# Antibody Fv edits against a bacterial DUF2958 domain-containing protein

The target was a bacterial DUF2958 domain-containing protein: MKLLTQEIKNKLPKLYETESVPLKEKEIVCKFFNPCGAGTWYVVEGQQEEDNFILWGLVDLHEQEFGYFSLKELESIRLPFGLKIERDLHFTDSQVKDFWDRAWPKSLLRGL

The starting Fv, numbered sequentially along each chain: VH: EVQLVESGGGLVQPGGSLRLSCAASGYTFGGYFMHWVRQAPGKGLEWVGYNLHLLGMINYNEKFKGRFTISSDKSKNTAYLQMNSLRAEDTAVYYCSRLTSDSAFDYWGQGTLVTVSS VL: DIQMTQSPSSLSASVGDRVTITCRASQAIGNYLAWYQQKPGKAPKLLIYSASSLQTGVPSRFSGSGSGTDFTLTISSLQPEDFATYYCQEANIDGATFGQGTKVEIK

Here is the predicted structure of the unmutated complex.
Amino acid sequence: MKLLTQEIKNKLPKLYETESVPLKEKEIVCKFFNPCGAGTWYVVEGQQEEDNFILWGLVDLHEQEFGYFSLKELESIRLPFGLKIERDLHFTDSQVKDFWDRAWPKSLLRGL
Amino acid sequence: EVQLVESGGGLVQPGGSLRLSCAASGYTFGGYFMHWVRQAPGKGLEWVGYNLHLLGMINYNEKFKGRFTISSDKSKNTAYLQMNSLRAEDTAVYYCSRLTSDSAFDYWGQGTLVTVSS
Amino acid sequence: DIQMTQSPSSLSASVGDRVTITCRASQAIGNYLAWYQQKPGKAPKLLIYSASSLQTGVPSRFSGSGSGTDFTLTISSLQPEDFATYYCQEANIDGATFGQGTKVEIK
């Protein structure tokens, strides 16, 4: 399974394109998850960078944080039994507030 | 080519601390589980623990919980094993090795010797 | 916790002999079993993964079989360089377990 299809790339706002949208109202375009345990990536923005695709969104590993993550790195993850990070094929249109309702996270503030 | 190089072993007194390093190259660090495995003189292989950097996953053999801490630094492509409250029975060669998706250890470092004695 | 039990603990054999080593897991592990060779003063070397798949660069005289709980490593015609200690291993998300080892010695 591809984590990021051309259709999804076409839908994704480029990095910083949603900066004027309030954080909780930003739309989540797709969701990736770890089938073996902790790890969920709610993807809001993305941009091609040379031979990689840089994503931004809500990352839920051990705590929820907003940040950048690399498509190339996610695709490099080798889980037991031949498993990999997957895209949720049943994911429907959602906003950041559907998964995160806290005050502003201390780890992200730099002008999205 | 994949290479793993352990360092930081040496002689330490009981109750002491030591940090081992495993420098990795030749592949995407953090995408593979990195395991620590030790071997006491004349004994078999004993699993110590692992981390998977990109997912922040860490686990330990119950035997070492509270004394050993595994960490990594992606910018240096290096995994660490911090060993505290060392005992004579911790004397061993310590290896790092990456685990494949087939649940096998395909590359190993050469090991670093830790000797704990009074 | 999964326990891995190898048999025998040691054996003596001559060059040209067929050698068989067994490994039993305390729980079913599918085919996720690996075999390693270790010579004194050296790191272990992967021989077989996925129970029966030969690692690149390993001589074809080595073979593996089994699934579930019972696994076998076979050396079809022992060579001088094969005198070593052999380990089986499983791993899952909880960690890894090695068998206690089988020392293969010259007779």

All structures and outcomes here were computed predictions, and none was checked by experiment.

## Heavy CDR1 beside target Ser76 and Arg78

The first variant, heavy T28N, was predicted to stabilize the complex relative to the starting design. Heavy Thr28 had rested against target Ser76, and Asn28 kept that contact while adding a hydrogen bond to it. The amide reaches farther than threonine's hydroxyl, which may have suited this small polar partner. This variant became the current lead.

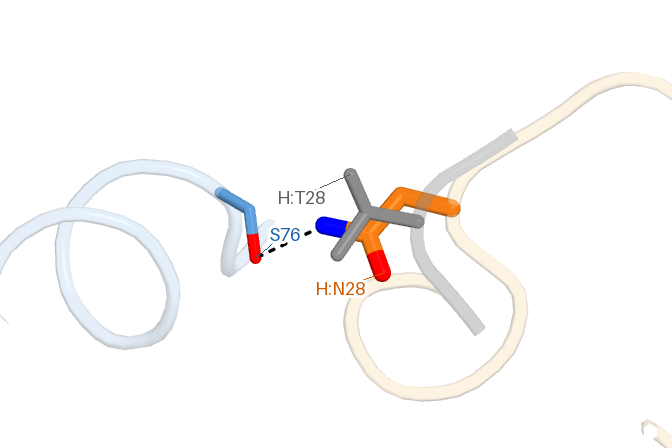
Heavy T28N beside target Ser76, with the old side chain in gray, the new one in orange and the target in blue. These views use one predicted model apiece and draw its polar contacts as dashes; the text follows the consensus of the predictions, so the two can differ.

Heavy Y32M left the predicted stability about where it was. Heavy Tyr32 lay against target Arg78, and methionine did the same. Either a ring or a flexible nonpolar chain can cover part of an arginine, so the aromatic ring appeared dispensable. The current lead kept its tyrosine.

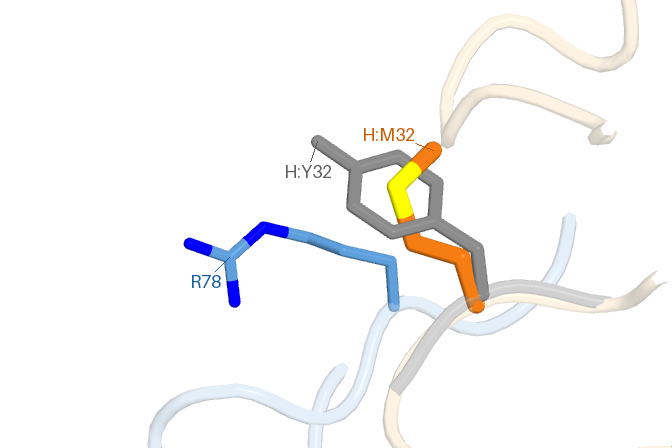
Heavy Y32M next to target Arg78.

## The contacts around target His62 and Phe81

The next variant combined heavy G56R/S103T with light Y32W and was predicted to stabilize the complex. Heavy Gly56 had offered only a backbone hydrogen bond to target His62. Arg56 preserved it, laid its side chain along target Leu61 and His62, and formed a salt bridge with target Glu65. Heavy Ser103 had only grazed target Pro80 and Phe81, whereas threonine, with its extra methyl group, settled against both. Light Trp32 stayed on target Phe81 but gave up the tyrosine's hydrogen bond to that residue's backbone.

Fuller coverage of the target plausibly helped, although no single edit could be credited. All three were carried into the current lead.

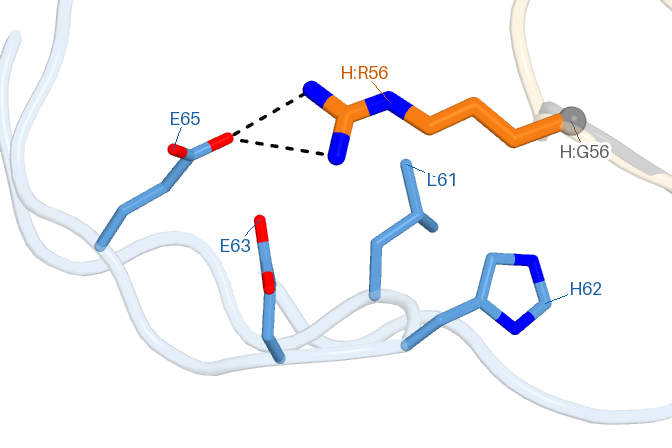
Heavy G56R with target Leu61, His62, Glu63 and Glu65.

Light N92T was predicted to destabilize the complex and was dropped. Both light Asn92 and its threonine replacement sat against target Phe81, so the contacts did not explain the difference.

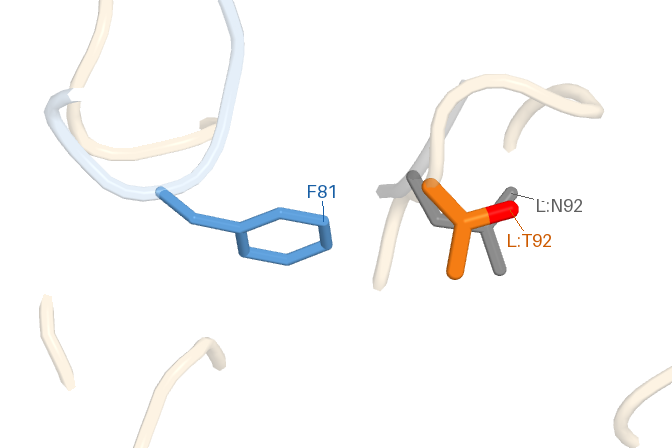
Light N92T beside target Phe81.

## Heavy CDR1 and CDR2 along target Glu73 to Arg78

For heavy N28S/L54H/R56H, the prediction was a strongly destabilized complex. Heavy Ser28 lost the asparagine's hydrogen bond to target Ser76 and hardly reached that residue. Heavy His54 still met target Glu73 and Ile77, as leucine had. Heavy His56 only brushed target Leu61 and His62, with neither the backbone hydrogen bond nor the salt bridge to target Glu65.

The binder also shifted on the target. Heavy Leu55 lost its backbone hydrogen bond to target His62, heavy Lys74 its salt bridge to target Glu73, and heavy Thr103 its contact with target Phe81. The damage could not be assigned to any one edit, and none was kept.

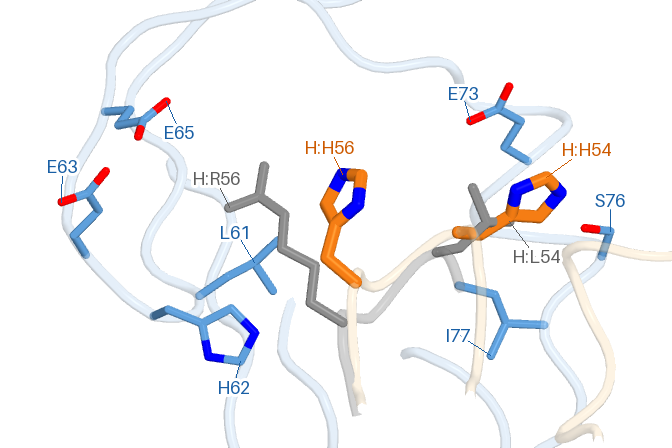
Heavy L54H/R56H with target Leu61, His62, Glu63, Glu65, Glu73, Ser76 and Ile77.

Heavy G31N was predicted to destabilize the complex severely. In the current lead, heavy Gly31 made a main-chain hydrogen bond with the backbone of target Arg78. With asparagine there, the binder could not be placed reliably, leaving no new contacts to interpret. Glycine allows close approach and backbone angles that other residues disfavor, and either property might have mattered. Gly31 stayed.

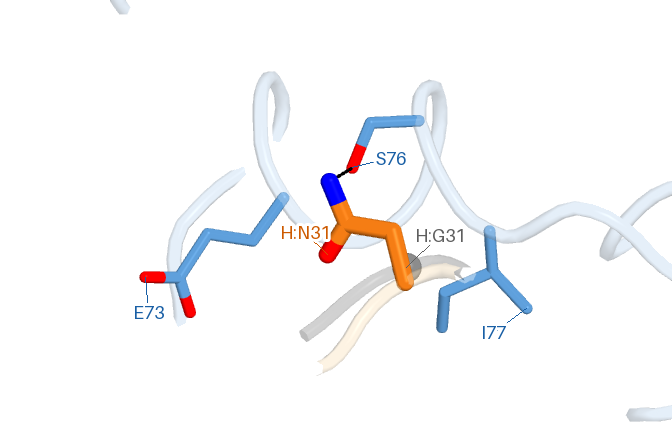
Heavy G31N near target Glu73, Ser76 and Ile77.

Heavy Y32M came up again, now on the lead containing heavy Arg56, heavy Thr103 and light Trp32, and made no appreciable difference to predicted stability. Methionine once more took over the tyrosine's contact with target Arg78. The tolerance thus held in both backgrounds, and the current lead was unchanged.

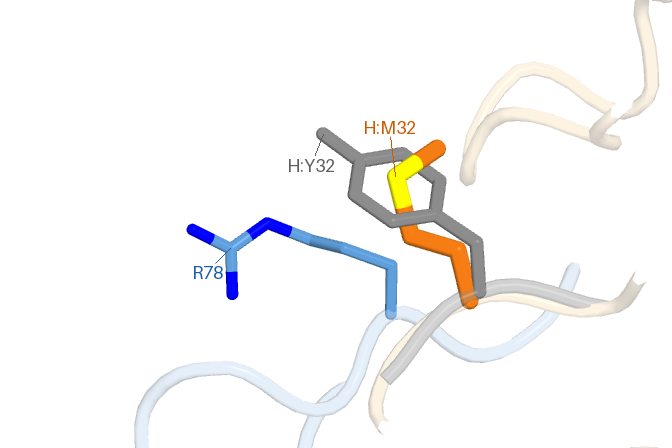
Heavy Y32M and target Arg78 in the later background.

## The heavy and light CDR3 loops

Heavy S101Y was predicted to make the complex less stable. Heavy Ser101 had touched target Arg78 and formed main-chain hydrogen bonds with the backbone of target Phe81 and Gly82. Tyrosine leaned on Arg78 and Gly82 but retained only the bond to Gly82. Nearby, heavy Thr103 gained a hydrogen bond to the backbone of target Phe81 while losing its packing against Pro80 and Phe81. The ring seemed to disturb the fit between the two loops, and the edit was discarded.

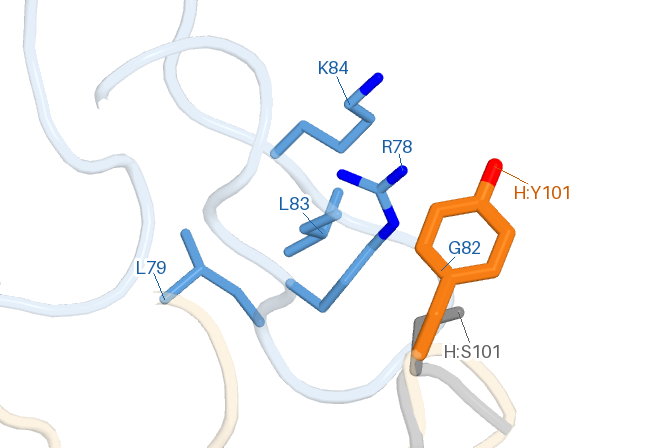
Heavy S101Y among target Arg78, Leu79, Gly82, Leu83 and Lys84.

Light D94N was predicted to stabilize the complex and joined the current lead. Neither light Asp94 nor Asn94 made a persistent contact with the target, so the contacts offered no explanation. The edit removed a negative charge with little change in shape, but an indirect effect on electrostatics or loop conformation remained only a guess.

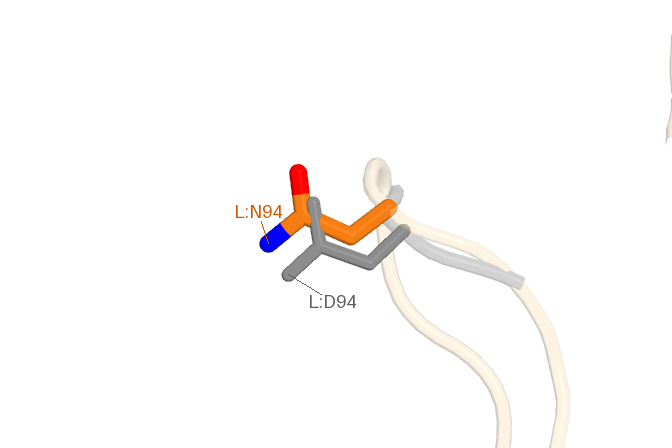
Light D94N, with no target residue close enough to be drawn.

## The heavy loops around target Ile77 and Arg78

With heavy Y32K, the complex was predicted to be much less stable. Lysine made only glancing contact with target Arg78, where tyrosine had lain against it. Since methionine had been tolerated, losing the ring was unlikely to be the cause. More probably, a positive charge was a poor neighbor for the positive arginine. The current lead retained heavy Tyr32.

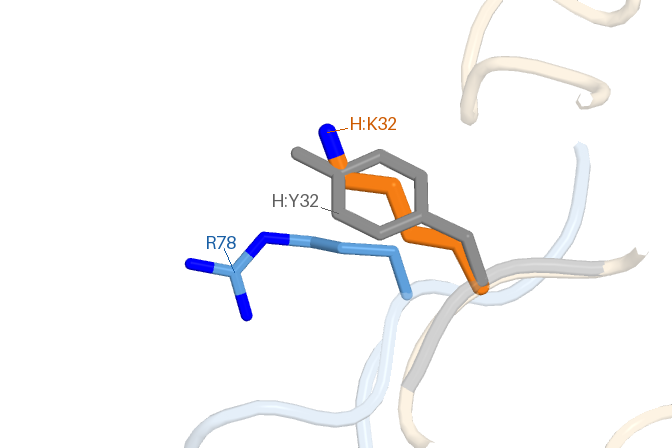
Heavy Y32K beside target Arg78.

Heavy L54F was predicted to destabilize the complex. Phenylalanine contacted target Glu73 and Ile77 just as leucine had, and the losses appeared next door. Heavy Leu55 no longer made its backbone hydrogen bond to target His62 or reached target Ile85, and heavy Arg56 came away from target Leu61. The larger, rigid ring may have displaced the rest of the loop, so heavy Leu54 was kept.

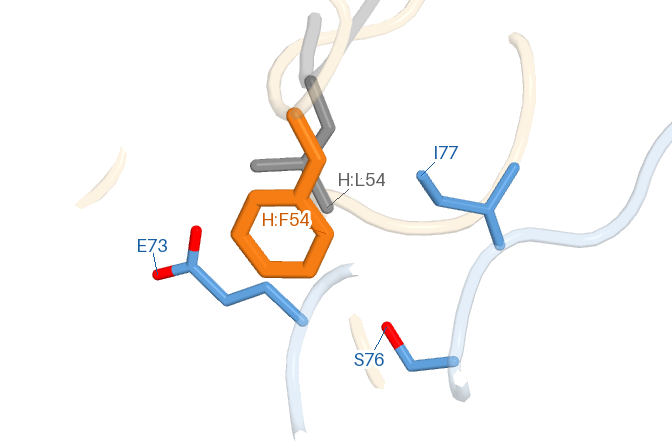
Heavy L54F with target Glu73, Ser76 and Ile77.

The variant carrying heavy L55Q was predicted to destabilize the complex greatly and was set aside. Heavy Leu55 had nestled among target Trp41, Ile77 and Ile85 while its backbone bonded to target His62. The glutamine variant gave no dependable binding arrangement. A likely reason was that a polar amide pays to shed water and would find little compensation among those hydrophobic side chains.

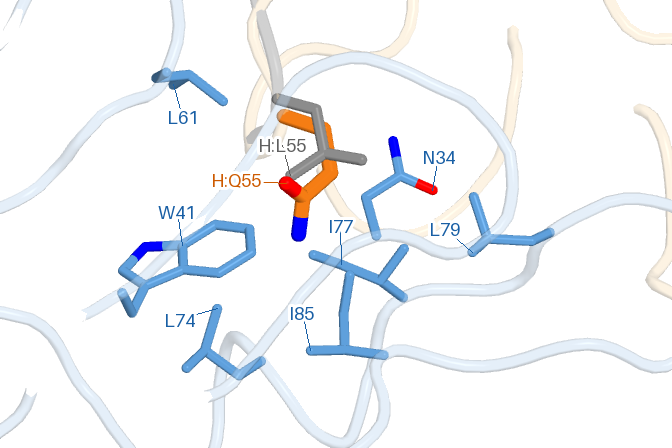
Heavy L55Q laid onto the earlier design's pose, with target Asn34, Trp41, Leu61, Leu74, Ile77, Leu79 and Ile85.

## Heavy CDR3 along target Arg78 to Gly82

Heavy S101L lowered the predicted stability of the complex. Leucine added side-chain contacts with target Arg78, Gly82 and Lys84 and kept serine's main-chain bond to Gly82, but lost the one to target Phe81. Heavy Thr103 again traded its packing on target Pro80 and Phe81 for a hydrogen bond to the Phe81 backbone. Because tyrosine had caused the same rearrangement, bulk looked like the shared problem. The current lead kept heavy Ser101.

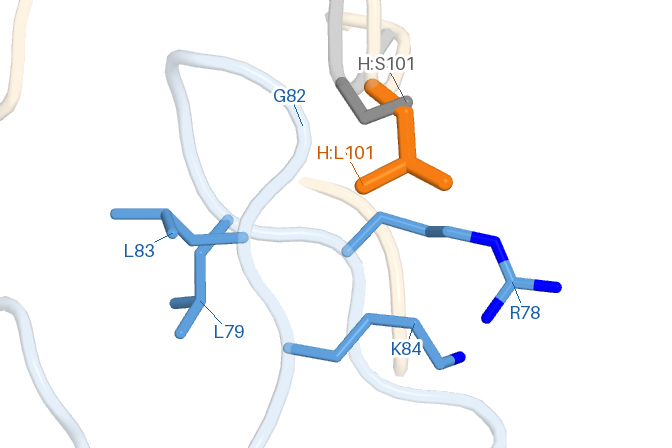
Heavy S101L among target Arg78, Leu79, Gly82, Leu83 and Lys84.

Together, heavy G31S/R56Y/S101D were predicted to destabilize the complex. Heavy Ser31 preserved glycine's main-chain bond with target Arg78 and added packing and a hydrogen bond to target Ser76. Heavy Asp101 preserved the backbone bonds to target Phe81 and Gly82 and formed a salt bridge with Arg78. Heavy Tyr56, however, touched only target Leu61, giving up arginine's packing and backbone bond to target His62. The bond from heavy Leu55 to His62 also disappeared.

The losses around His62 may have outweighed the new polar contacts, but these edits were never tried separately. The current lead took none of them.

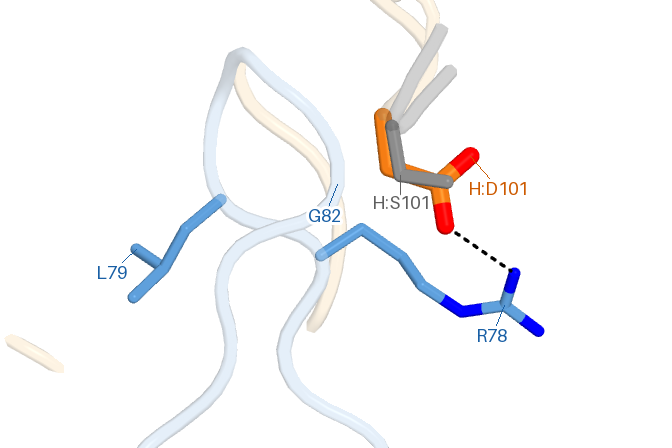
Heavy S101D with target Arg78, Leu79 and Gly82.

Heavy T103H brought a large predicted destabilization. Threonine had fitted against target Pro80 and Phe81, whereas histidine left the binder's placement uncertain. Both serine and threonine had been accommodated here, which suggested that the space was too tight for an imidazole ring. Heavy Thr103 remained.

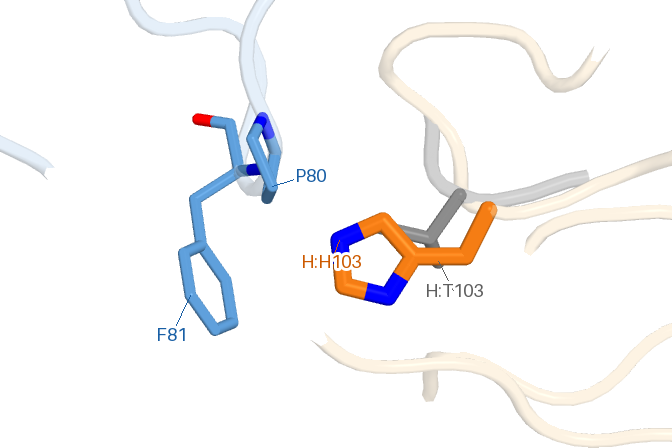
Heavy T103H beside target Pro80 and Phe81.

## Heavy positions 31 and 52 near target Ile77

Heavy G31V was predicted to destabilize the complex sharply and was not adopted. Valine kept glycine's main-chain bond with target Arg78 and gained contacts with target Ser76 and Ile77. Elsewhere, heavy Ser101 picked up a hydrogen bond to the backbone of target Leu79, while heavy Leu55 lost its backbone bond to target His62. Every variant with a side chain at heavy position 31 had fared worse, although serine was tested only in combination. Added bulk there may have changed how the neighboring loops sat on the target.

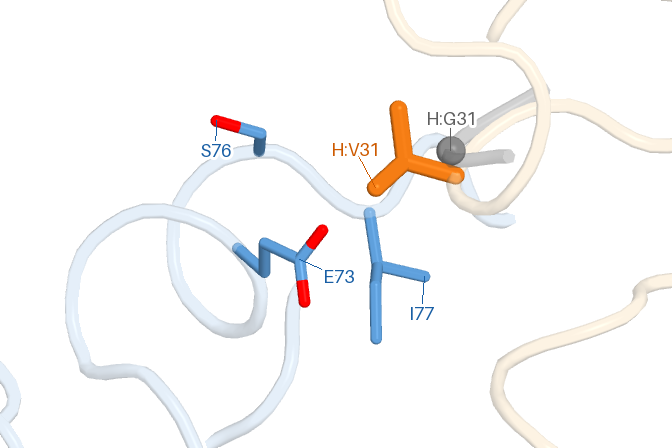
Heavy G31V near target Glu73, Ser76 and Ile77.

For heavy L52I, the predicted complex was far less stable than that of the current lead. Heavy Leu52 had only skimmed target Ile77 and Leu79, and isoleucine skimmed Ile77 alone. Yet heavy Leu55 lost its backbone bond to target His62 and its contact with target Ile85, and heavy Arg56 stopped resting on His62. New contacts from heavy Ser101 to target Arg78 and from heavy Thr103 to the backbone of target Phe81 did not compensate. Leu52 probably helped shape heavy CDR2, a role that isoleucine, branched closer to the backbone, may have filled poorly. The edit was dropped.

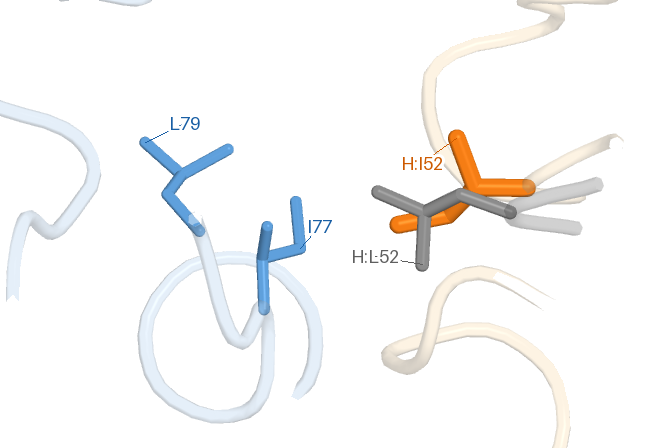
Heavy L52I with target Ile77 and Leu79.

## The whole interface

The best design overall carried heavy T28N/G56R/S103T and light Y32W/D94N, and was predicted to form a far more stable complex than the starting Fv.

Its sequence: VH: EVQLVESGGGLVQPGGSLRLSCAASGYNFGGYFMHWVRQAPGKGLEWVGYNLHLLRMINYNEKFKGRFTISSDKSKNTAYLQMNSLRAEDTAVYYCSRLTSDTAFDYWGQGTLVTVSS VL: DIQMTQSPSSLSASVGDRVTITCRASQAIGNWLAWYQQKPGKAPKLLIYSASSLQTGVPSRFSGSGSGTDFTLTISSLQPEDFATYYCQEANINGATFGQGTKVEIK

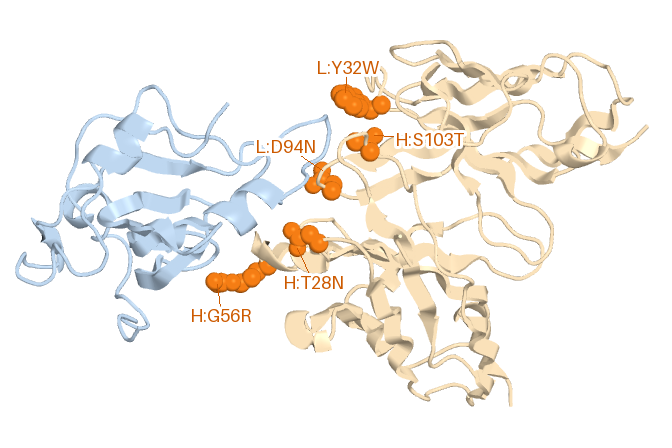
The final complex, with the target in pale blue, the binder in pale orange and the side chains that differ from the start as orange spheres.

The predictions favored a binder that followed the backbone of the target loop from Arg78 to Gly82. Heavy Gly31 and Ser101 supplied the main-chain hydrogen bonds, with no side chain preferred at the first position and a small one at the second. Heavy position 32 covered target Arg78 about equally well with uncharged tyrosine or methionine. Target Pro80 and Phe81 were surrounded by heavy Phe33, a compact heavy Thr103, and light Trp32, Asn92 and Ile93.

They also favored a hydrophobic anchor, heavy Leu55, against target Trp41, Ile77 and Ile85, with leucines at heavy positions 52 and 54 and the long heavy Arg56 along target Leu61 and His62. Every variant seen to lose the backbone bond from Leu55 to His62 was predicted to be less stable. Asparagine was preferred at heavy position 28 and light position 94. Heavy Asn28 still touched target Ser76 in the final model, but its hydrogen bond and the salt bridges from heavy Arg56 and Lys74 were no longer evident, so packing and backbone bonds looked like the more durable features.

On the heavy chain, the predictions argued against adding a side chain at 31, a positive charge at 32, a beta branch at 52, a ring at 54, a polar group at 55, or bulk at 101 and 103. On the light chain, they disfavored threonine at 92. Above all, they favored keeping heavy CDR2 and CDR3 seated over gaining extra contacts at the edited residue.